# Designing an antibody Fv against the sulfur carrier protein ThiS

The target, ThiS from Pseudomonadota: MRISVTVNGTKREFEAPVNIGGALKVEGYEGMLVAVAVNGHFVPKAQHGVSRLKDGDEVEIVSPMQGG

The starting Fv, numbered sequentially along each chain: VH: QVQLQESGPGLVKPSETLSLTCTVSGGSISSRNYYFGWIRQPPGKGLEWIGSILGGRMRHYNPSLKSRVTISVDTSKNQFSLKMNSMTAADTAVYYCARSRPELDENRGVQIGGRVDYWGQGTLVTVSS VL: QSALTQPPSVSGAPGQRVAISCTGSSANIGGGIYVHWYQQLPRTAPKLLIYGNNKRASGVPDRFSGSQSGTSASLVITGLQPEDEADYFCQSADDITEDPVFGTGTKVTVL

A model of the two together, with the target as the first chain:
Amino acid sequence: MRISVTVNGTKREFEAPVNIGGALKVEGYEGMLVAVAVNGHFVPKAQHGVSRLKDGDEVEIVSPMQGG
Amino acid sequence: QVQLQESGPGLVKPSETLSLTCTVSGGSISSRNYYFGWIRQPPGKGLEWIGSILGGRMRHYNPSLKSRVTISVDTSKNQFSLKMNSMTAADTAVYYCARSRPELDENRGVQIGGRVDYWGQGTLVTVSS
Amino acid sequence: QSALTQPPSVSGAPGQRVAISCTGSSANIGGGIYVHWYQQLPRTAPKLLIYGNNKRASGVPDRFSGSQSGTSASLVITGLQPEDEADYFCQSADDITEDPVFGTGTKVTVL
């Protein structure tokens, strides 16, 4: 089953079930230093492997500035 | 130099809603490198984190307060606000607005619970009939 | 779920060394979780003193130093001065929720 999720303002499709960790991997964020929110609320990294996304979710991925 | 200034009433009646505003100068509330939040200190006691907002968009609340706390932003005024419902005498405290920065660690990644590098002067909120 | 444990008070004469412990657990100190320290002078807001376990904030005298070992941290003041009389708080974060976690606070008295 496919769901539509907005990632940083752009619609993406994922094969459900999918959690935040899986979405980060598909979107090329694996191994990167990012903070994630779903529907405006911060989701700690410990929850990325268990927090499932739903159709219509708004995901925001932020990388705080680092030198270079 | 970043400065943070709290404003709002110093007296709140039991069961009413506290509303505080923090005005930020010398830096942007929308910066993705910093988060802004509220920390309180009951008289003669320790510090309790209430909640924060990163980049003006990501909200992170203390689970014990989450049901009655809302943090909002007004980017045009470079302000963020605290609303806390159902105030009781136990909520009497000095309320600080604060700027924090995430800690970055190669193994743990971004850690939102990072250092607080700027504090407002604090405002005493008394909950009394 | 927890504050970091600090002694309620420590005291020393001017010029002496005092140490303040900050005791946590594997959930909030160590393994890449950093400890920070704040000084709170009477009737003022806290001020960042030490960050990242052992780095002094701008303008902090070198008589203040921090360290971290295992699941504990320590703030050491050498050459204690009357103006060091204040409350000191440590802070880390929870490794699961990433919530900031504050210590219970220590009052330093200069005799």
């Amino acid at each position: 089953m496919r769901i539509s999720v907005t990632v940083n303002g752009t619609k993406r499709e994922f094969e459900a079930p999918v959690n935040i960790g899986g979405a980060l991997k598909v979107e090329g964020y694996e191994g990167m230093l990012v903070a994630v929110a779903v529907n405006g609320h911060f989701v700690p990294k410990a929850q990325h492997g268990v927090s499932r996304l739903k159709d219509g979710d708004e995901v925001e991925i932020v990388s705080p500035m680092q030198g270079g | 130099q970043v400065q943070l200034q709290e404003s709002g009433p110093g007296l709140v009646k039991p069961s009413e809603t506290l509303s505080l505003t923090c005005t930020v100068s010398g830096g942007s509330i929308s910066s993705r490198n910093y988060y802004f939040g509220w920390i309180r200190q009951p008289p003669g006691k320790g510090l309790e984190w209430i909640g924060s907002i990163l980049g003006g968009r990501m909200r992170h609340y203390n689970p014990s307060l989450k049901s009655r706390v809302t943090i909002s932003v007004d980017t045009s005024k470079n302000q963020f606000s605290l609303k806390m419902n159902s105030m009781t005498a136990a909520d009497t405290a000095v309320y600080y607005c604060a700027r924090s920065r995430p800690e970055l660690d190669e193994n743990r990644g971004v850690q939102i619970g990072g250092r607080v590098d700027y504090w407002g002067q604090g405002t005493l909120v008394t909950v009394s009939s | 779920q927890s504050a970091l444990t600090q002694p309620p008070s420590v005291s020393g004469a001017p010029g002496q060394r005092v140490a303040i412990s900050c005791t946590g657990s594997s959930a909030n100190i160590g393994g890449g979780i950093y400890v920070h320290w704040y000084q709170q002078l009477p009737r003022t807001a806290p001020k960042l003193l030490i960050y990242g376990n052992n780095k002094r904030a701008s303008g902090v005298p070198d008589r203040f130093s921090g360290s971290q070992s295992g699941t504990s941290a320590s703030l050491v003041i050498t050459g204690l001065q009357p103006e060091d009389e204040a409350d000191y708080f440590c802070q880390s974060a929870d490794d699961i929720t990433e919530d900031p976690v504050f210590g219970t606070g220590t009052k330093v008295t200069v005799l």

All structures and binding outcomes here were predicted by computation, and none was measured.

## 1. Heavy 33 and light 98

The first candidate had leucine in place of heavy Asn33 and tyrosine in place of light Glu98. Asn33 had lain against target Met65 and hydrogen-bonded to its backbone. Glu98 had contacted target Phe42 and Pro44, and held Lys45 by a salt bridge and a backbone hydrogen bond.

The candidate ranked worse than the starting design, which remained the baseline. It could not be placed reliably on the target. Leucine's side chain cannot hydrogen-bond and tyrosine lacks the charge, but neither loss could be singled out.

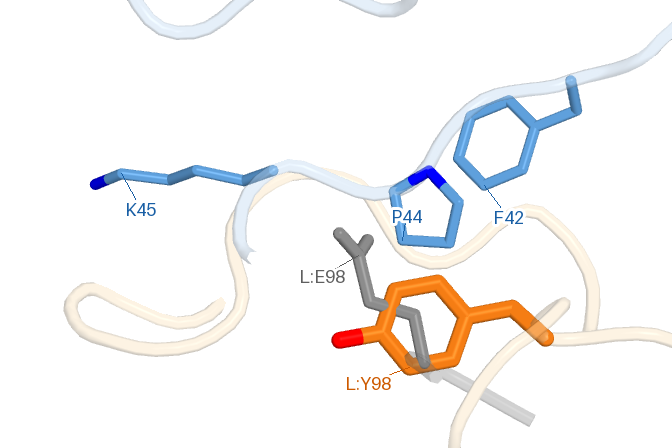
Tyrosine (orange) in place of light Glu98 (gray), with target Phe42, Pro44 and Lys45 (blue). Only one of the repeated predictions is pictured each time, with dashes for its possible hydrogen bonds; a bond that most other predictions lack is treated as absent in the text.

## 2. Heavy 32 and 57, light 97

Serine went in place of heavy Arg32, valine in place of heavy Arg57, and alanine in place of light Thr97. Arg32 had rested on target Val62, Arg57 had formed a salt bridge with Glu60, and Thr97 had grazed Phe42 and Pro44.

The result ranked level with the baseline and was not kept. Ser32 only brushed the target, while Val57 touched Glu60 without the salt bridge. New contacts, heavy Leu54 with target Val62 and heavy Leu104 with target Pro64, may have compensated.

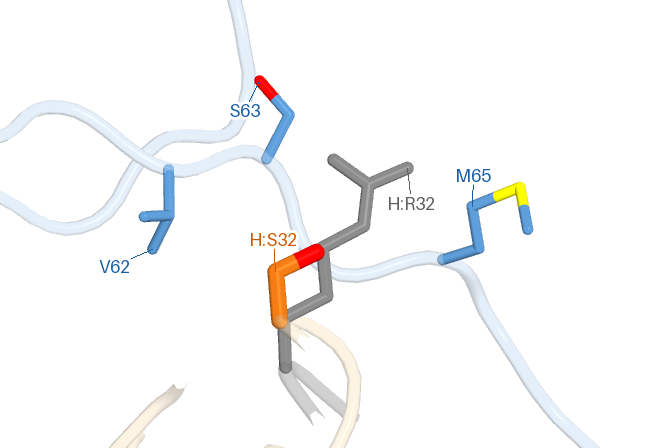
Serine in place of heavy Arg32, with target Val62, Ser63 and Met65.

## 3. Heavy 59 and 110

This candidate carried glutamate in place of heavy Arg59 and proline in place of heavy Val110. Arg59 had made backbone-to-backbone hydrogen bonds with target Gly40 and Phe42. Val110 had nestled against target Leu33, Val34 and Pro64, its backbone bonding to Lys45.

It scored below the baseline, with an uncertain binding position. Proline restricts the backbone and lacks an amide hydrogen, so it may have distorted CDR-H3, although the charge reversal could also have mattered.

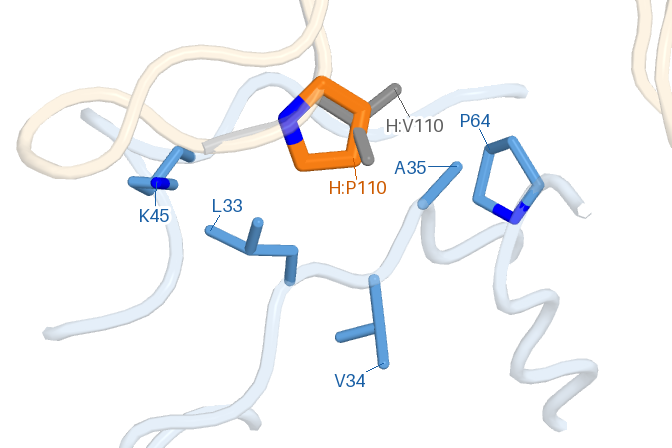
Proline in place of heavy Val110, with target Leu33, Val34, Ala35, Lys45 and Pro64.

## 4. Heavy 32, 59 and 109

The heavy chain took phenylalanine in place of Arg32, tyrosine in place of Arg59, and alanine in place of Gly109. The arginines had met target Val62 and the Gly40 and Phe42 backbone, respectively. Gly109 had skimmed target Leu33 and Lys45.

Together the edits were predicted to destabilize the complex, and no dependable arrangement emerged. The rings may have crowded the interface, or the loop may have needed glycine's flexibility.

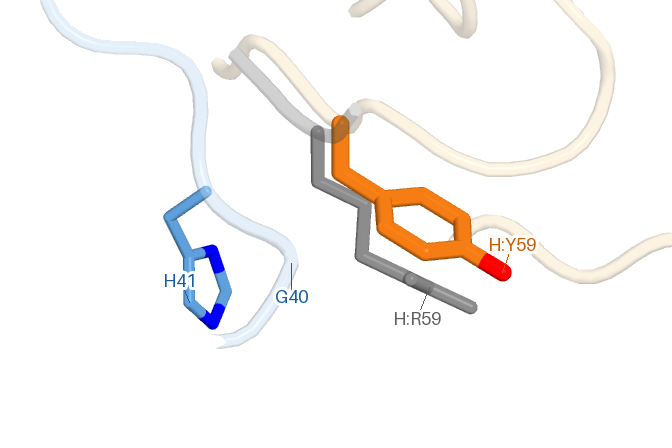
Tyrosine in place of heavy Arg59, with target Gly40 and His41.

## 5. Heavy 59, 108 and 109

Here the heavy chain had lysine in place of Arg59, serine in place of Arg108, and phenylalanine in place of Gly109. Arg59's backbone had bonded to target Gly40 and Phe42, and Arg108's to Lys45, which Gly109 also grazed.

The candidate ranked worse, and its placement was unresolved. Lysine preserved the charge, making the bulky substitute for glycine a plausible but unproven cause.

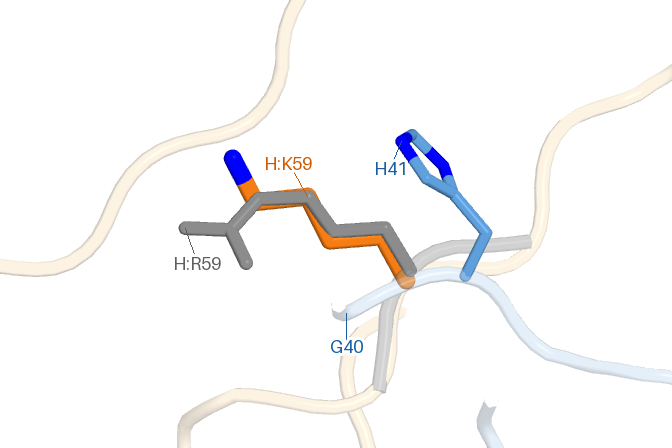
Lysine in place of heavy Arg59, with target Gly40 and His41.

## 6. Heavy 32 and 112

Leucine stood in place of heavy Arg32, which had touched target Val62, and asparagine in place of heavy Ile112, which had leaned on target Phe42.

This pair scored below the baseline and yielded no trustworthy model of the complex. A polar amide is a poor substitute for a hydrocarbon beside a phenyl ring, which may explain part of the drop.

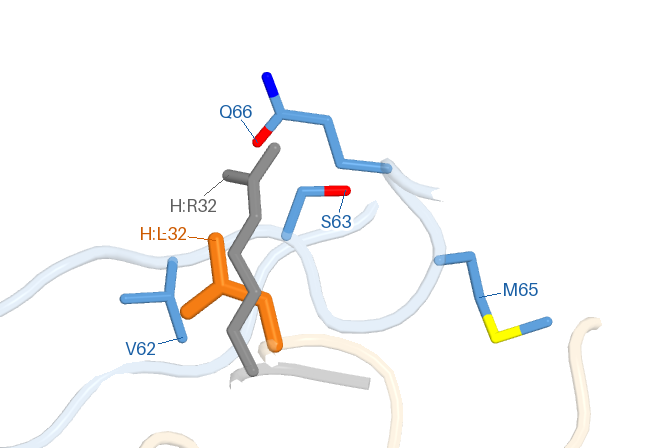
Leucine in place of heavy Arg32, with target Val62, Ser63, Met65 and Gln66.

## 7. Heavy 59 and light 96

Leucine went in place of both heavy Arg59 and light Ile96. The former had paired with the backbone of target Gly40 and Phe42, and the latter had contacted helical target Ala46.

The edits were predicted to stabilize the complex, and this candidate became the baseline. Leu59 retained the backbone bonds and added contact with target His41, while Leu96 stayed on Ala46. A nonpolar side chain against the histidine ring was a likely benefit, though the edits were not tested separately.

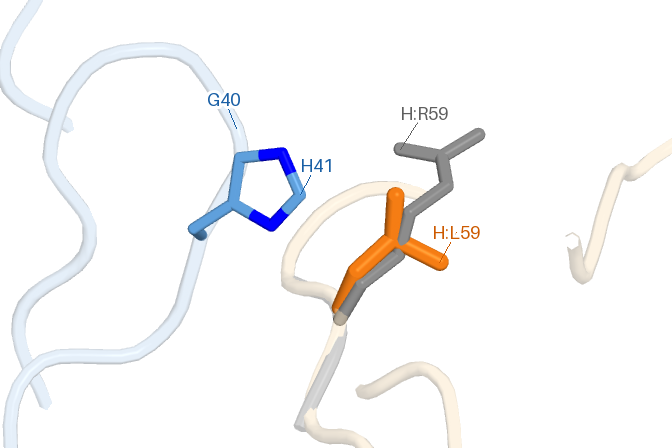
Leucine in place of heavy Arg59, with target Gly40 and His41.

## 8. Heavy 101 and 104

CDR-H3 received glycine in place of heavy Arg101 and tryptophan in place of heavy Leu104. Leu104 had rested against target Gln66, which Arg101 only brushed.

The candidate ranked worse than the baseline. Trp104 still met Gln66, but Gly101 had no steady partner. Heavy Met58, Leu59 and Val110 lost their contacts with target Glu60, His41 and Val34, respectively, suggesting that the altered loop had shifted the wider fit.

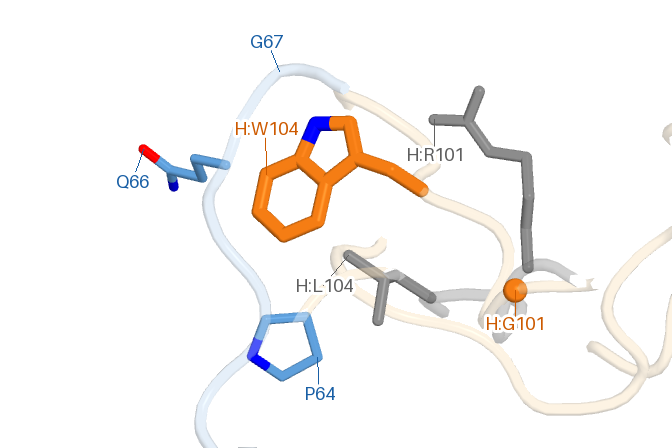
Tryptophan in place of heavy Leu104 and glycine in place of heavy Arg101, with target Pro64, Gln66 and Gly67.

## 9. Heavy 58 and 59, light 96

The edits were isoleucine in place of heavy Met58, arginine in place of heavy Leu59, and serine in place of light Leu96. Met58 had spanned target strand residues Ala35 to Ala37 and Glu60 to Val62. Leu59 had engaged target Gly40, His41 and Phe42, and Leu96 had covered Ala46.

Destabilization was predicted. Ile58 reached only target Ala37, Phe42 and Val62, Arg59 kept just the Phe42 backbone bond, and Ser96 made only glancing contact. Less nonpolar surface was probably buried.

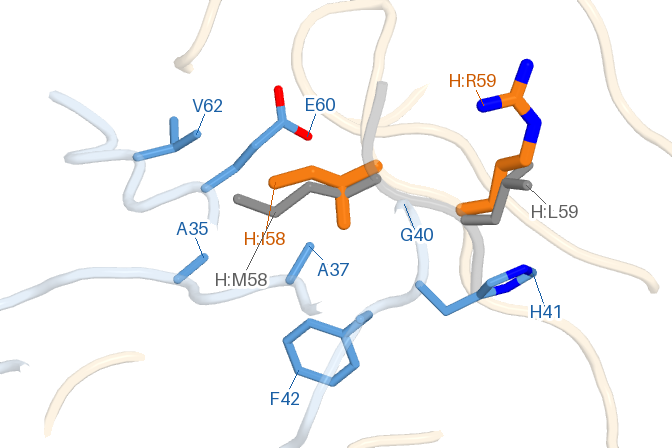
Isoleucine in place of heavy Met58 and arginine in place of heavy Leu59, with target Ala35, Ala37, Gly40, His41, Phe42, Glu60 and Val62.

## 10. Heavy 108 and 112, light 98

This candidate had valine in place of heavy Arg108, phenylalanine in place of heavy Ile112, and serine in place of light Glu98. Arg108 and Glu98 had hydrogen-bonded with target Lys45. Ile112 and Glu98 had flanked target Phe42, with Glu98 also reaching Pro44.

It scored above the baseline and replaced it. Phe112 and Ser98 both met Phe42. Val108 scarcely reached Lys45, but the backbone of heavy Glu106 now bonded to it, and heavy Val110 traded target Leu33 for Ala35. Aromatic contact with Phe42, perhaps given room by the small serine, was a plausible source of the gain.

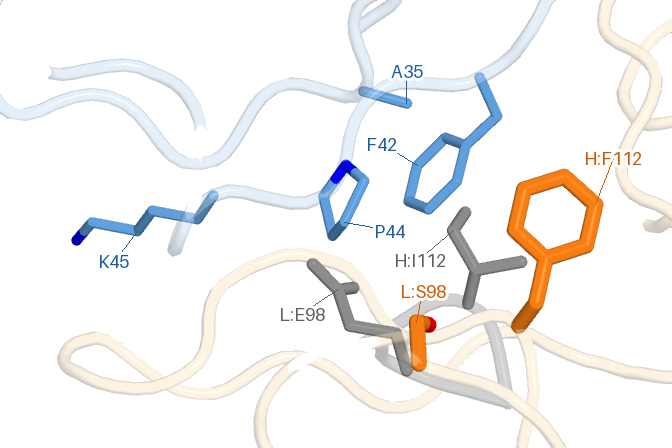
Serine in place of light Glu98 and phenylalanine in place of heavy Ile112, with target Ala35, Phe42, Pro44 and Lys45.

## 11. Heavy 58 and light 97

Leucine was tried in place of heavy Met58, which had stretched across the target's strands, with isoleucine in place of light Thr97, which had skimmed target Phe42 and Pro44.

The candidate ranked far worse. Ile97 remained peripheral, and Leu58 kept most strand contacts but lost target Glu60. Heavy Arg57 shifted from target Glu60 toward Ile61 and Val62, heavy Arg32 left Val62, and heavy Leu59 lost its Gly40 bond. A branched side chain may have seated CDR-H2 differently from flexible methionine.

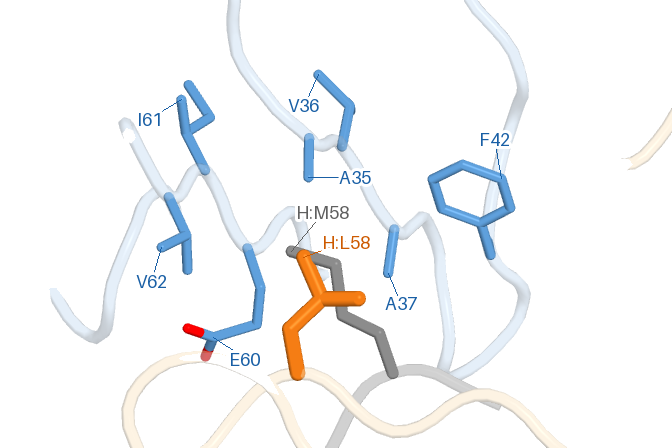
Leucine in place of heavy Met58, with target Ala35, Val36, Ala37, Phe42, Glu60, Ile61 and Val62.

## 12. Heavy 32 and 109

Threonine went in place of heavy Arg32, a neighbor of target Val62, and valine in place of heavy Gly109, which had grazed target Leu33 and Lys45.

The pair scored far below the baseline. Both new residues touched the target only lightly. Heavy Glu106 lost its bond to target Lys45, and heavy Val110 came away from target Val34 and Pro64. As in candidates 4 and 5, a side chain at heavy 109 may have disrupted the loop's shape.

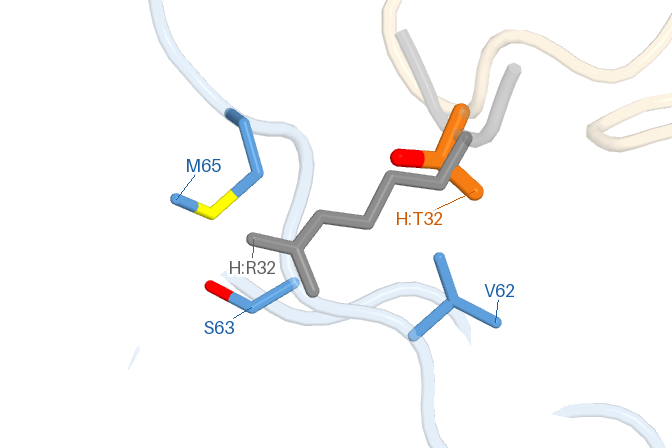
Threonine in place of heavy Arg32, with target Val62, Ser63 and Met65.

## 13. Heavy 32 and 58

Isoleucine stood in place of heavy Arg32 and valine in place of heavy Met58. Both original residues had contacted target Val62, and Met58 had also covered Ala35 to Ala37 and Glu60.

Strong destabilization was predicted, with no reliable binding geometry. Valine was probably too short to span the strands, though isoleucine may have contributed.

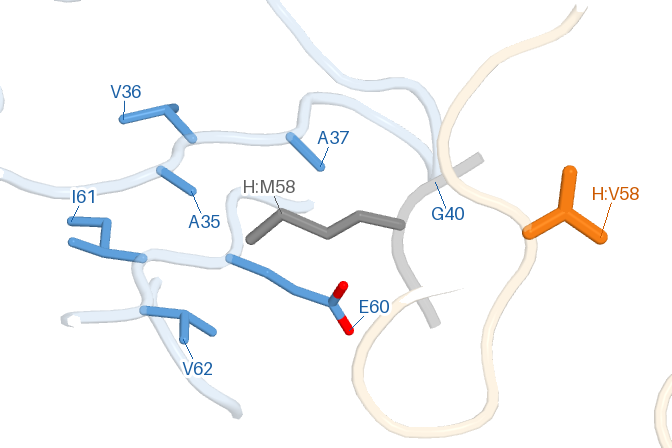
Valine in place of heavy Met58, overlaid on the baseline's pose, with target Ala35, Val36, Ala37, Gly40, Glu60, Ile61 and Val62.

## 14. Heavy 33, 54 and 61

The heavy chain carried threonine in place of Asn33, asparagine in place of Leu54, and glycine in place of Tyr61. Asn33 had bonded to the target Met65 backbone, while Leu54 and Tyr61 had brushed target Ala35 and His41, respectively.

This candidate ranked far worse and could not be positioned with confidence. Threonine may have fallen short of the hydrogen bond, and the other edits may have loosened CDR-H2.

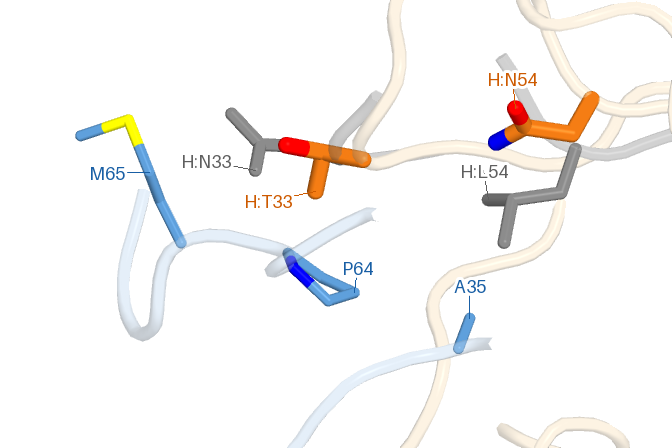
Threonine in place of heavy Asn33 and asparagine in place of heavy Leu54, overlaid on the baseline's pose, with target Ala35, Pro64 and Met65.

## 15. Heavy 32, 55 and 101

The heavy chain took serine in place of Arg32, alanine in place of Gly55, and isoleucine in place of Arg101. Arg32 had rested on target Val62, Gly55 had lacked a steady partner, and Arg101 had grazed target Gly67 and Gly68.

The candidate scored far above the baseline and replaced it. Ser32 held the Val62 contact and Ala55 added a light one. Ile101 settled against target Gln66, and heavy Leu104 gained target Pro64. Shedding long, charged side chains may have allowed a closer fit. Ser32 had also appeared in candidate 2 without a net gain, so it could not be credited alone.

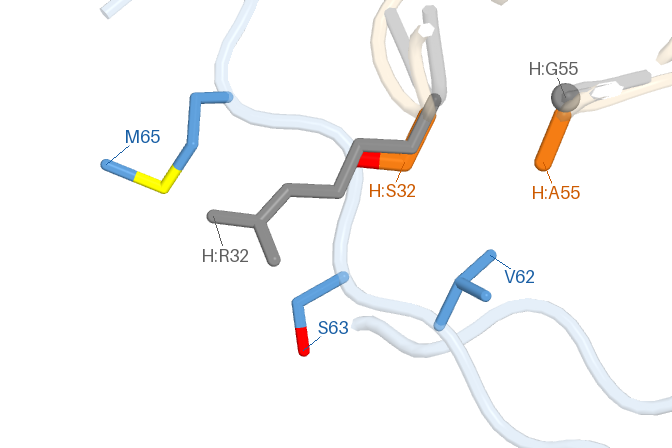
Serine in place of heavy Arg32 and alanine in place of heavy Gly55, with target Val62, Ser63 and Met65.

## What the predictions favored against ThiS

Candidate 15, which combined its edits with those of candidates 7 and 10, was best overall. It ranked far better than the start and had a confidently predicted interface.

Its sequence: VH: QVQLQESGPGLVKPSETLSLTCTVSGGSISSSNYYFGWIRQPPGKGLEWIGSILAGRMLHYNPSLKSRVTISVDTSKNQFSLKMNSMTAADTAVYYCARSIPELDENVGVQFGGRVDYWGQGTLVTVSS VL: QSALTQPPSVSGAPGQRVAISCTGSSANIGGGIYVHWYQQLPRTAPKLLIYGNNKRASGVPDRFSGSQSGTSASLVITGLQPEDEADYFCQSADDLTSDPVFGTGTKVTVL

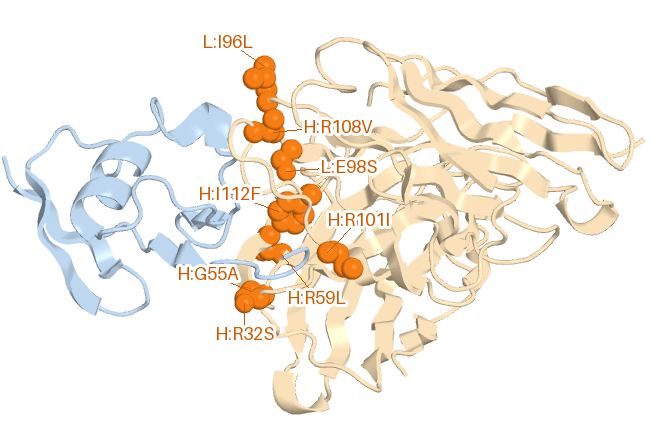
The final complex, with the target pale blue, the binder pale orange, and side chains that differ from the start as orange spheres.

The predictions favored a largely nonpolar interface with a few polar anchors. Long, unbranched heavy Met58 covered the target's strands, with small heavy Ser32 beside Val62. Aromatic heavy Phe112 and His60, with small light Ser98, surrounded target Phe42. Heavy Leu59 and Tyr61 met target His41, and light Leu96 met Ala46. In CDR-H3, nonpolar Ile101, Pro102, Leu104 and Val110 together covered target Val34, Ala35, Pro64 and Gln66.

The anchors were hydrogen bonds from heavy Asn33 to the target Met65 backbone, from the heavy Leu59 backbone to target Gly40 and Phe42, and from the heavy Glu106 backbone to target Lys45. Heavy Arg57 formed a salt bridge with target Glu60, although candidate 2 held level without it.

The predictions disfavored branched residues at heavy 58, replacing heavy Asn33 or Gly109, proline at heavy 110, asparagine at heavy 112, and aromatic or branched residues at heavy 32. Because every candidate combined edits, these position-by-position preferences remained inferences.